# Redesigning a nanobody against Holliday junction resolvase

Target, Holliday junction resolvase: MTKTPSYVLGRAREHSLRYKLIREGWFCIRCQGSAGGMPSANIKPVDLIAVRKGAVSFIQVSKRLNDISDEERKELRRLGRKYGARPVIAYKIGNDWMMKSIR

Starting nanobody binder, numbered sequentially along the chain: EVQLQESGGGLVQAGGSLRLSCAASGSIAGVKILGWYRQAPGKQREVVAVIFSGGITAYVDSVKGRFTISRDNAKNTVYLQMNSLKPEDTAVYYCNVLNGPNGRMGEWGKGTLVTVSS

This is the structural model for those sequences.
């Protein structure tokens, strides 16, 4: 089993969830950092912005729920309040995606 | 309620540029999140770019570095500057609010067609 760098695995998880959400009828965009030198969303720790039925969610994607620190959770909540979006942690249990609102 | 109307589409050669405009019927200064979307023939409508009231922007990977979303609150207009256009950018382009005053997306307009020829 080869060890893939964590940033590559994290990016793959974000893409996987984004495509799943799109198939389920969400409008979904990844918030990239400054890679490539172009203006990008700098709303860490938000990984995805997703829209469905008129609601906006700021989603932080992780392997496990407990990988997201208290400080990151506070910032996600703060950004949600600031922009009127639902703060959500997306993580996996087995092969299933779980979505937890932390508001 | 803010109503949005798209314009600026047209036929352009690959490598060219277009600037799309999205005129609002009222003030967009209080709208927290605005976006541009596109729908190619036979495909689902997809988000292309979003802009927050604080000026933060986000783009899908396929247009990052080529497209720029901006807003001019004084003119109640949102723009999409599209550079280095490719045939795969051919689509009907739409603008909409993502988090309007009632917490819902706005109604979809007719869009503006962009055709990029090779």
């Amino acid at each position: 089993m080869t060890k893939t760098p964590s940033y590559v695995l994290g990016r793959a998880r974000e893409h996987s969830l984004r495509y799943k959400l799109i198939r389920e009828g969400w409008f979904c965009i990844r918030c990239q950092g400054s890679a490539g030198g172009m203006p990008s969303a700098n709303i860490k720790p938000v990984d995805l912005i997703a829209v469905r039925k008129g609601a906006v969610s700021f989603i932080q994607v992780s392997k496990r729920l407990n990988d997201i620190s208290d400080e990151e959770r506070k910032e996600l909540r703060r950004l949600g309040r600031k922009y009127g979006a639902r703060p959500v942690i997306a993580y996996k249990i087995g092969n299933d995606w779980m979505m937890k609102s932390i508001r | 309620e803010v109503q949005l109307q798209e314009s600026g589409g047209g036929l352009v050669q690959a490598g060219g540029s277009l600037r799309l405009s999205c005129a609002a019927s009222g003030s967009i200064a209080g709208v927290k999140i605005l976006g541009w979307y596109r729908q190619a023939p036979g495909k689902q409508r997809e988000v292309v770019a979003v802009i927050f009231s604080g000026g933060i922007t986000a783009y899908v990977d396929s247009v990052k570095g080529r497209f720029t979303i901006s807003r001019d609150n004084a003119k109640n207009t949102v723009y999409l500057q599209m550079n280095s256009l490719k045939p795969e950018d051919t689509a009907v382009y739409y603008c909409n609010v993502l988090n309007g005053p009632n917490g819902r997306m706005g109604e979809w307009g007719k869009g503006t067609l962009v055709t990029v020829s090779s």

All structures and binding outcomes here are computed predictions, not measurements.

## Variant 1: position 53

The first substitution was serine 53 to arginine in the binder's CDR2, where the serine only grazed the target's Tyr83. The predicted interface became neither stronger nor weaker. Despite its length and charge, the arginine made the same marginal contact and found no new partner. The starting design remained the parent sequence.

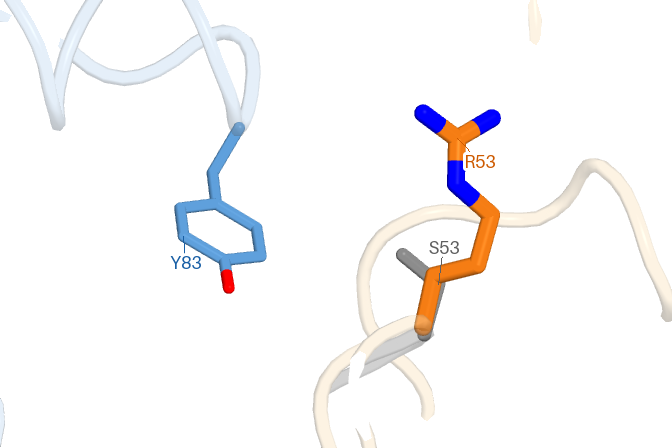
Serine 53 to arginine beside target Tyr83, with the old side chain gray, the new one orange and the target blue. Dashes in these pictures mark polar contacts in a single prediction; only those that persist from model to model count as bonds in the text.

## Variant 2: positions 33 and 105

This variant combined isoleucine 33 to methionine in CDR1 with methionine 105 to glutamine in CDR3. Ile33 had rested on the target's Val56 and Phe58, and Met105 on its Phe27, Val51 and Gly54.

The model expected binding to rise, and both substitutions entered the parent sequence. Met33 kept the same hydrophobic partners, while Gln105 hydrogen-bonded to the backbone of target Arg52 and lay against Lys53. An amide suits exposed backbone, but this pairing could not separate the two contributions.

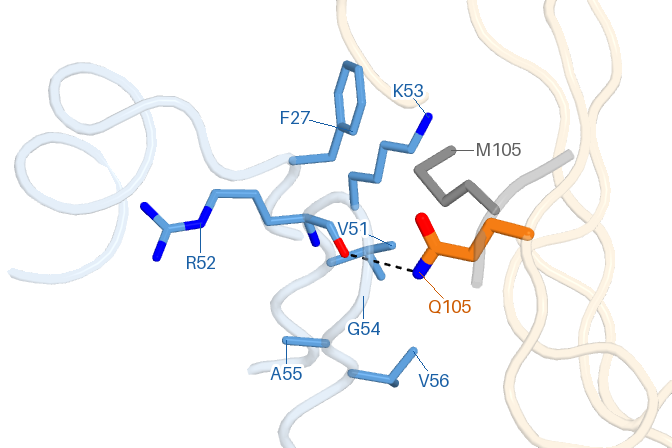
Methionine 105 to glutamine, near target Phe27 and the stretch from Val51 to Val56.

## Variant 3: positions 52 and 53

Phenylalanine 52 to valine was paired with serine 53 to proline in CDR2. Phe52 had sat against the target's Ile43, Ile49, Phe58 and Tyr83, with Ser53 at the fringe of Tyr83.

The variant was predicted to underperform the parent sequence badly, and no reliable complex emerged. Valine may have been too short for this hydrophobic patch, or proline may have distorted the loop.

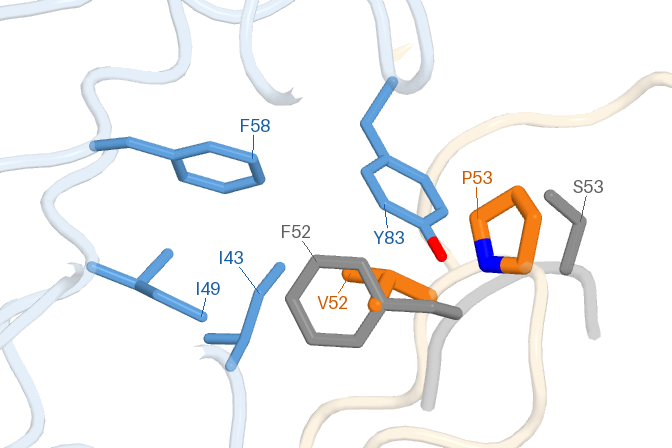
Phenylalanine 52 to valine and serine 53 to proline, with target Ile43, Ile49, Phe58 and Tyr83.

## Variant 4: position 99

Next came asparagine 99 to serine in CDR3. The asparagine had touched target Val56 and hydrogen-bonded to the backbone of Tyr83 and Gly84.

The modelled interface became weaker, so the parent sequence stood. Ser99 held the bond to Tyr83 but gave up Gly84 and Val56, probably for lack of reach. The binder's Gln105 also lost its bond to target Arg52, although its Val60 gained contact with Ile29.

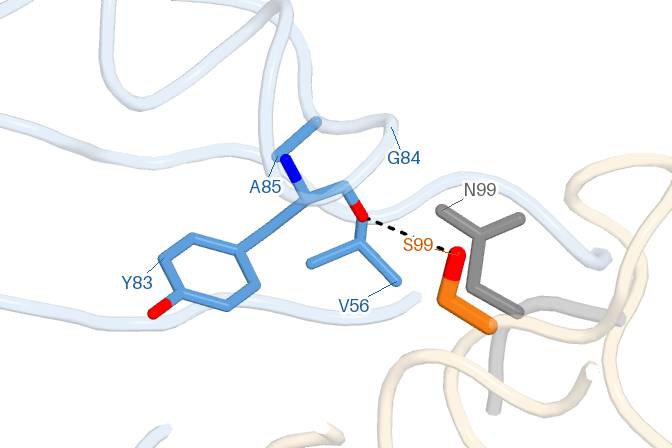
Asparagine 99 to serine, facing target Val56, Tyr83, Gly84 and Ala85.

## Variant 5: positions 53 and 56

Serine 53 to histidine came with isoleucine 56 to aspartate, both in CDR2. The serine had skimmed target Tyr83, and the isoleucine had leaned on Ala41 and Ile43.

Predicted binding fell steeply, leaving no trustworthy pose and the parent sequence unchanged. Placing a carboxylate against nonpolar side chains was a plausible cost, though the histidine could not be cleared.

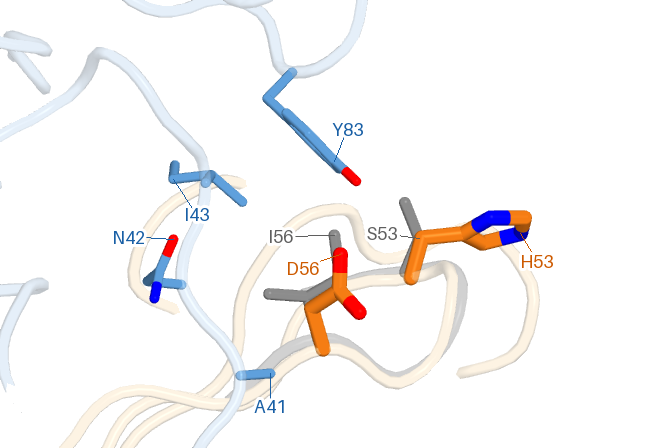
Isoleucine 56 to aspartate and serine 53 to histidine, near target Ala41, Asn42, Ile43 and Tyr83.

## Variant 6: position 29

Alanine 29 to serine altered a CDR1 residue that had no persistent contact with the target. In the prediction, the variant roughly matched the parent sequence and was not kept. The serine also stayed clear of the target, so its hydroxyl presumably had nothing to contribute.

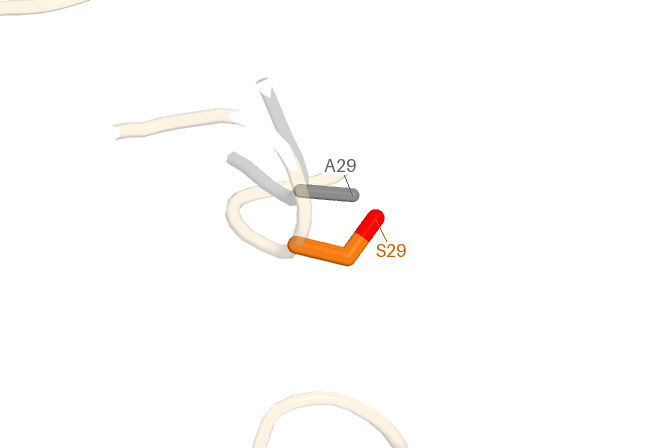
Alanine 29 to serine, with no target residue near enough to draw.

## Variant 7: positions 53 and 99

Serine 53 to arginine and asparagine 99 to serine were now made together. Ser53 had lain just beside target Tyr83, while Asn99 had contacted Val56 and bonded to the backbone of Tyr83 and Gly84.

The computed interface grew stronger, and this became the parent sequence. Ser99 bonded to the Tyr83 backbone, and Arg53 brushed Lys82 and Tyr83. The binder's Met33 gained contact with target Tyr83, Val60 reached Ile29, and Gln105 bonded to the Gly54 backbone. Meanwhile, binder Val47 and Ile56 slipped off target Ile29 and Ile43, respectively.

Arg53 had been neutral in the starting design, and Ser99 alone had been unfavorable in this same background. The benefit therefore seemed to depend on context, perhaps through a small resettling around the target's Tyr83.

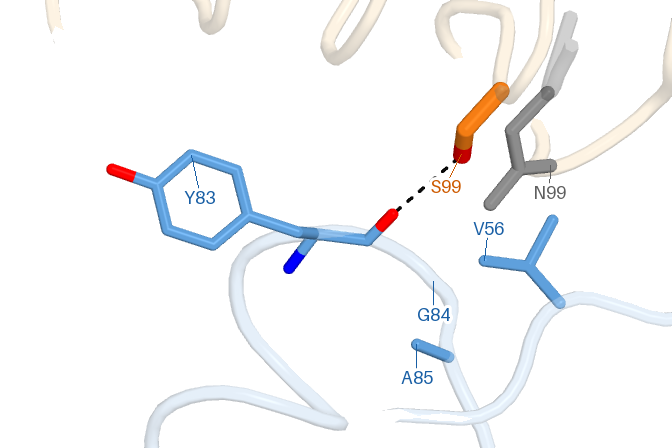
Asparagine 99 to serine in the paired variant, with target Val56, Tyr83, Gly84 and Ala85.

## Variant 8: position 99

Serine 99 to leucine replaced the hydroxyl that bonded to the backbone of target Tyr83. The model expected binding to drop sharply and could not place the binder with confidence. Leucine has no side-chain hydrogen-bonding group, and its bulk may have crowded a site that had accepted asparagine and serine. Ser99 stayed.

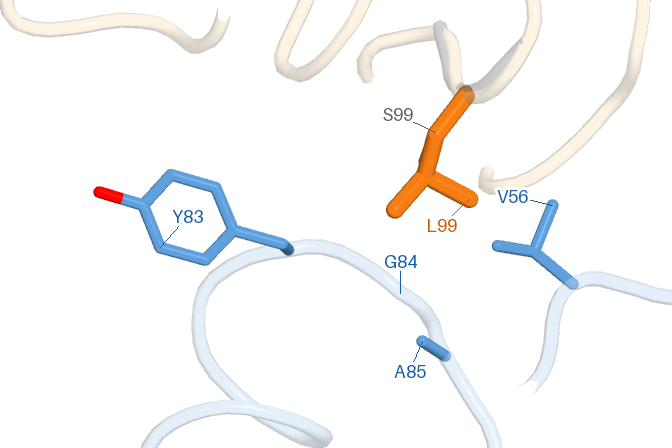
Serine 99 to leucine, laid onto the earlier design's pose near target Val56, Tyr83, Gly84 and Ala85.

## Variant 9: position 59

Tyrosine 59 to serine changed a CDR2 residue in only glancing contact with the target's Ile29 and Arg30. This variant ranked far below the parent sequence in predicted binding and gave no dependable pose. Such light contacts did not explain the loss; the ring may have supported the binder's own structure.

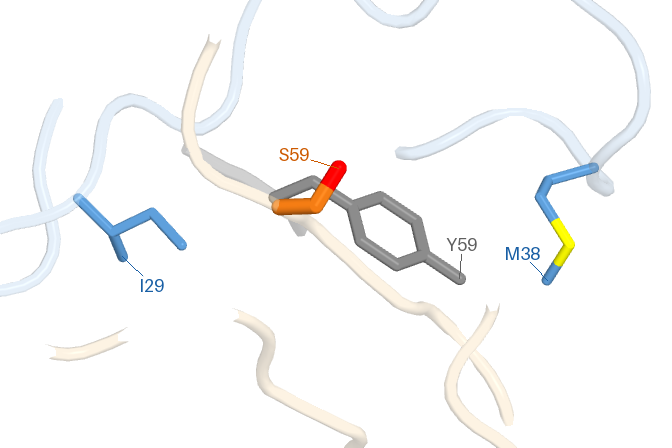
Tyrosine 59 to serine, laid onto the earlier design's pose beside target Ile29 and Met38.

## Variant 10: positions 58 and 105

Alanine 58 to phenylalanine in CDR2 accompanied glutamine 105 to methionine in CDR3. Ala58 had just reached target Ile29 and Cys31. Gln105 had bonded to the backbone of Arg52, Gly54 and Ala55 and rested on Lys53.

The predicted interface became much weaker, and neither substitution was kept. Phe58 of the binder did settle against target Ile29 and Ile49, but the pose shifted and the salt bridge from binder Asp61 to target Arg30 broke. Met105 merely skimmed Gly54. The ring may have wedged the partners out of register, while methionine could not replace the amide's bonds.

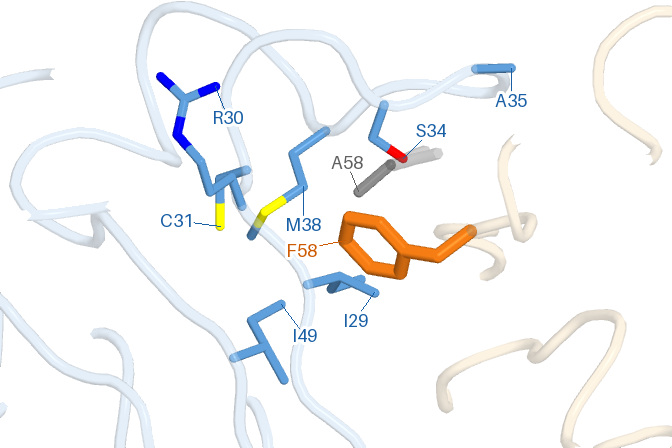
Alanine 58 to phenylalanine, among target residues including Ile29, Arg30, Cys31 and Ile49.

## Variant 11: positions 50 and 52

Valine 50 to methionine was combined with phenylalanine 52 to tyrosine in CDR2. Val50 had lightly touched target Ile29, and Phe52 had covered Ile43, Ile49, Phe58 and Tyr83.

Binding was expected to fall heavily, and no convincing complex formed. Both replacements were larger, and tyrosine brought a hydroxyl to a hydrophobic patch, so crowding or an unsatisfied polar group could have been responsible. The parent sequence was retained.

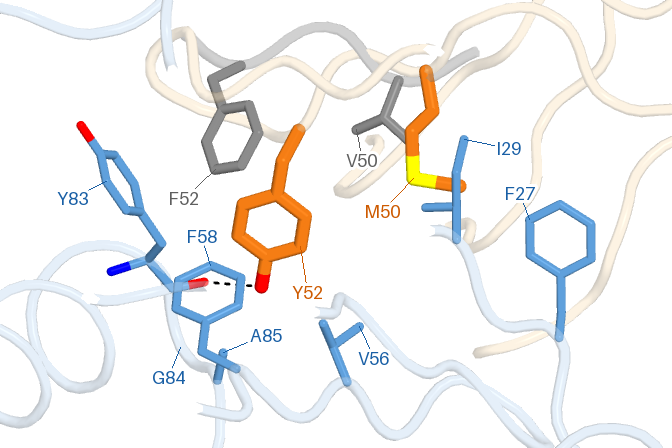
Phenylalanine 52 to tyrosine and valine 50 to methionine, near target Phe27, Ile29, Phe58 and Tyr83.

## Variant 12: position 33

Methionine 33 to isoleucine restored the original CDR1 residue. The methionine had spanned the target's Val56, Phe58 and Tyr83.

The reversion was predicted to do far worse than the parent sequence. Ile33 touched only Phe58. Binder Gln105 lost its hold on target Arg52, Lys53 and Ala55, although Val47 regained Ile29. This isolated the value of Met33 in the current background, where its longer, flexible chain probably bridged the patch better than branched isoleucine.

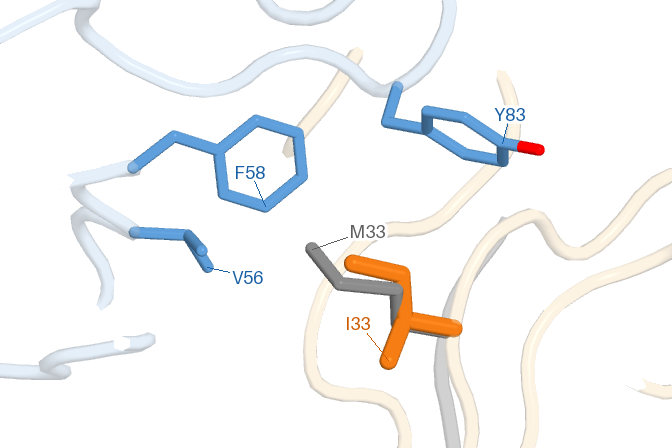
Methionine 33 to isoleucine, against target Val56, Phe58 and Tyr83.

## Variant 13: position 98

Leucine 98 to tyrosine changed the CDR3 residue that rested on target Val51. The modelled interface weakened greatly, with no credible pose remaining. A rigid phenol ring probably fitted poorly where a compact aliphatic side chain had met the valine, and Leu98 was kept.

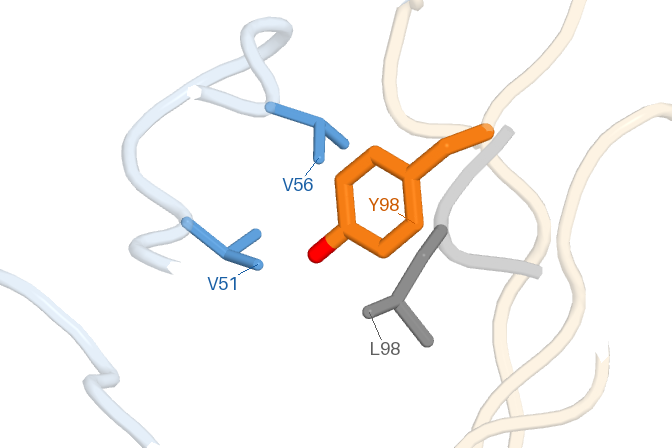
Leucine 98 to tyrosine, beside target Val51 and Val56.

## Variant 14: positions 52 and 58

This CDR2 variant carried phenylalanine 52 to histidine and alanine 58 to leucine. Phe52 had engaged the target's Ile43, Ile49, Phe58 and Tyr83, while Ala58 had sat at the edge of Ile29 and Cys31.

The model expected a large fall in binding and found no reliable arrangement, so the parent sequence stood. Histidine may have been too polar for the patch. Leucine may have been too bulky at 58, as phenylalanine might have been earlier, but neither was tested alone.

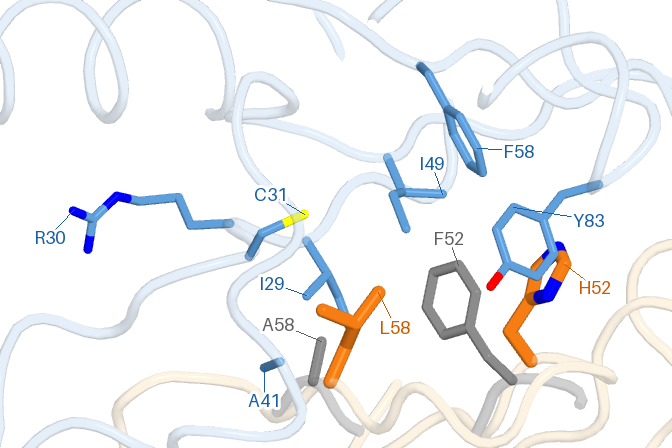
Alanine 58 to leucine and phenylalanine 52 to histidine, near target Ile29, Cys31, Ile49, Phe58 and Tyr83.

## Variant 15: position 59

Tyrosine 59 to tryptophan enlarged the ring that grazed target Ile29 and Arg30. By prediction, the variant fell far short of the parent sequence.

Trp59 lay against target Ser40, and binder Val47 and Ile56 regained Ile29 and Ile43. However, Val60 left target Ile29, and Gln105 lost Arg52 and Lys53. With both serine and tryptophan disfavored, tyrosine's particular size and shape seemed to help seat the binder.

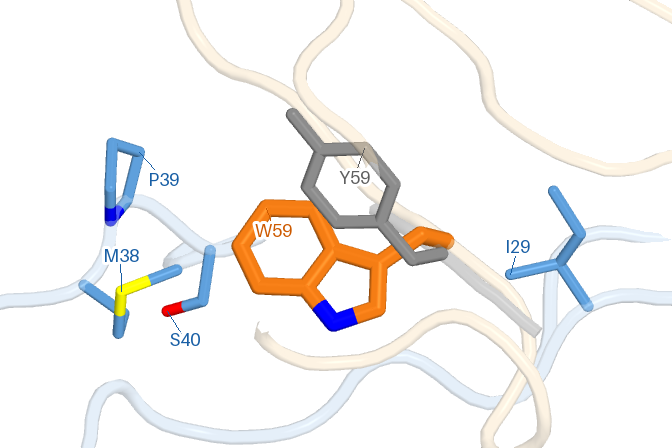
Tyrosine 59 to tryptophan, with target Ile29, Met38, Pro39 and Ser40.

## Variant 16: position 52

Phenylalanine 52 to leucine was made on its own, removing the ring that contacted target Ile43, Ile49, Phe58 and Tyr83. The predicted interface became stronger, and the variant took over as the parent sequence.

Leu52 kept only Ile43 and Tyr83, but its neighbors gained. The backbone of binder Arg53 hydrogen-bonded to target Tyr83, Ile56 returned to Ile43, and Val47 returned to Ile29. A somewhat smaller side chain that was still hydrophobic probably let CDR2 settle more closely.

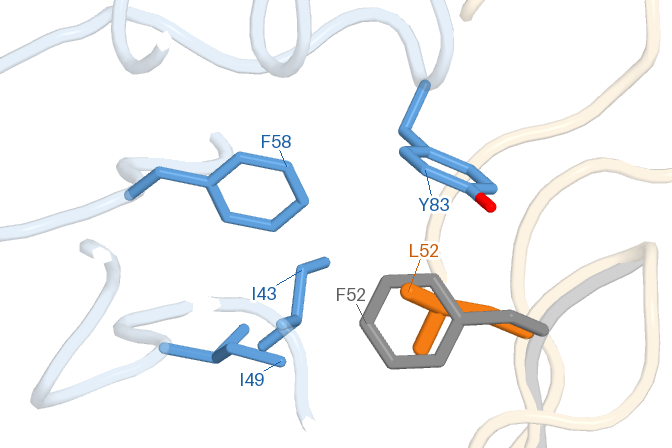
Phenylalanine 52 to leucine, with target Ile43, Ile49, Phe58 and Tyr83.

## Variant 17: position 57

Threonine 57 to tryptophan changed a CDR2 residue with no consistent target contact in the parent sequence. Computed binding dropped substantially, and the threonine stayed.

Trp57 lay along the target's Pro39, Ser40 and Ala41, while binder Val47 lost target Cys28. The contacts alone hardly explained so large a loss, though a bulky ring against this loop may have disturbed the fit.

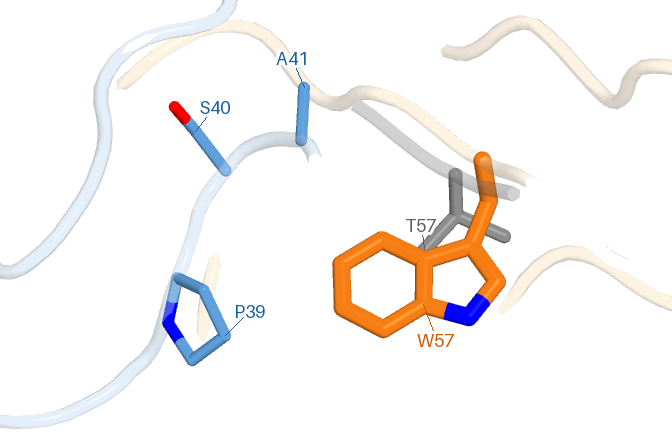
Threonine 57 to tryptophan, alongside target Pro39, Ser40 and Ala41.

## Variant 18: positions 53 and 98

Arginine 53 to asparagine was paired with leucine 98 to glutamate. Arg53 had bonded through its backbone to target Tyr83, and Leu98 had rested on Val51.

The pair was predicted to underperform the parent sequence by a wide margin and yielded no secure pose. A charge against the valine was the likelier problem, since asparagine could in principle keep a backbone bond, but the effects were not separated.

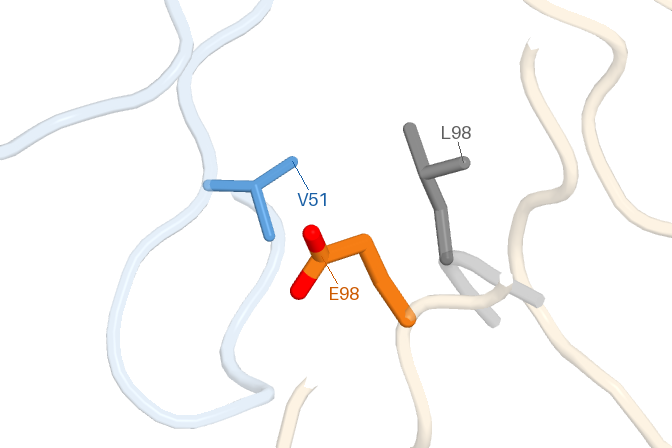
Leucine 98 to glutamate, next to target Val51.

## Variant 19: positions 56 and 99

Isoleucine 56 to aspartate was combined with serine 99 to isoleucine. Ile56 had contacted target Ala41 and Ile43, and Ser99 had bonded to the Tyr83 backbone.

The modelled interface became far weaker, and the parent sequence stood. Asp56 lay against target Asn42 and Ile43, while Ile99 touched Val56 and Tyr83 without the hydrogen bond. Binder Met33 moved off Val56 and Tyr83 toward target Ile49, Arg45 lost Phe27, and Lys64 picked up Gly33. Ile99 may have displaced the methionine, and Asp56 put a charge on a nonpolar surface; either could have been costly.

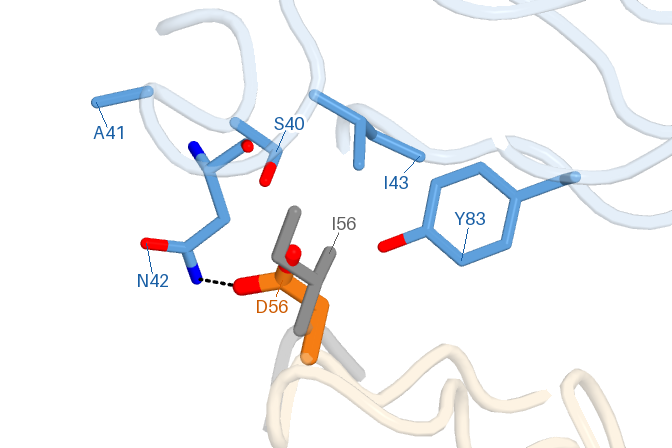
Isoleucine 56 to aspartate, near target Ser40, Ala41, Asn42, Ile43 and Tyr83.

## The resulting design

Variant 16 was the best overall, with a confidently modelled interface and far better predicted binding than the start. It carried isoleucine 33 to methionine, phenylalanine 52 to leucine, serine 53 to arginine, asparagine 99 to serine and methionine 105 to glutamine.

Final binder: EVQLQESGGGLVQAGGSLRLSCAASGSIAGVKMLGWYRQAPGKQREVVAVILRGGITAYVDSVKGRFTISRDNAKNTVYLQMNSLKPEDTAVYYCNVLSGPNGRQGEWGKGTLVTVSS

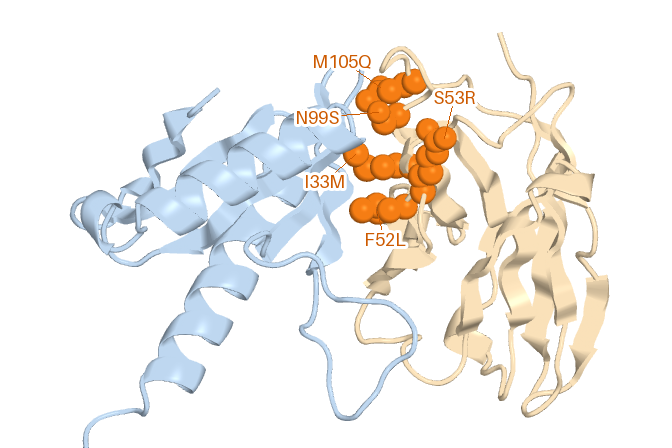
The final complex, with the target pale blue, the binder pale orange and the side chains that differ from the start as orange spheres.

## What this target wants

The predictions favored well-fitted hydrophobic side chains on the target's nonpolar surface. Binder Met33 spanned target Val56, Phe58 and Tyr83, Leu52 met Ile43 and Tyr83, Ile56 covered Ala41 and Ile43, and Leu98 rested on Val51.

Where the target offered backbone, the model favored polar partners: Ser99, in company with Arg53, at target Tyr83, and Gln105 at Arg52, Gly54 and Ala55.

The framework supplied much of the remaining interface, though it was never varied. Binder Tyr37, Arg45, Val47 and Trp108 gathered around target Phe27, and Val47 and Val60 joined CDR2's Val50 and Ala58 on Ile29. Binder Asp61 formed a salt bridge with target Arg30 and, like Lys64, hydrogen-bonded to Gln32.

The predictions argued against large rings at binder positions 57 and 98, bulky hydrophobic residues at 99, and replacing Tyr59. On the less certain evidence of paired substitutions, they also disfavored extra bulk at 50 and 58, acids at 56 and 98, and polar rings at 52. Overall, they favored side chains that let their neighbors stay seated over those that simply touched more of the target.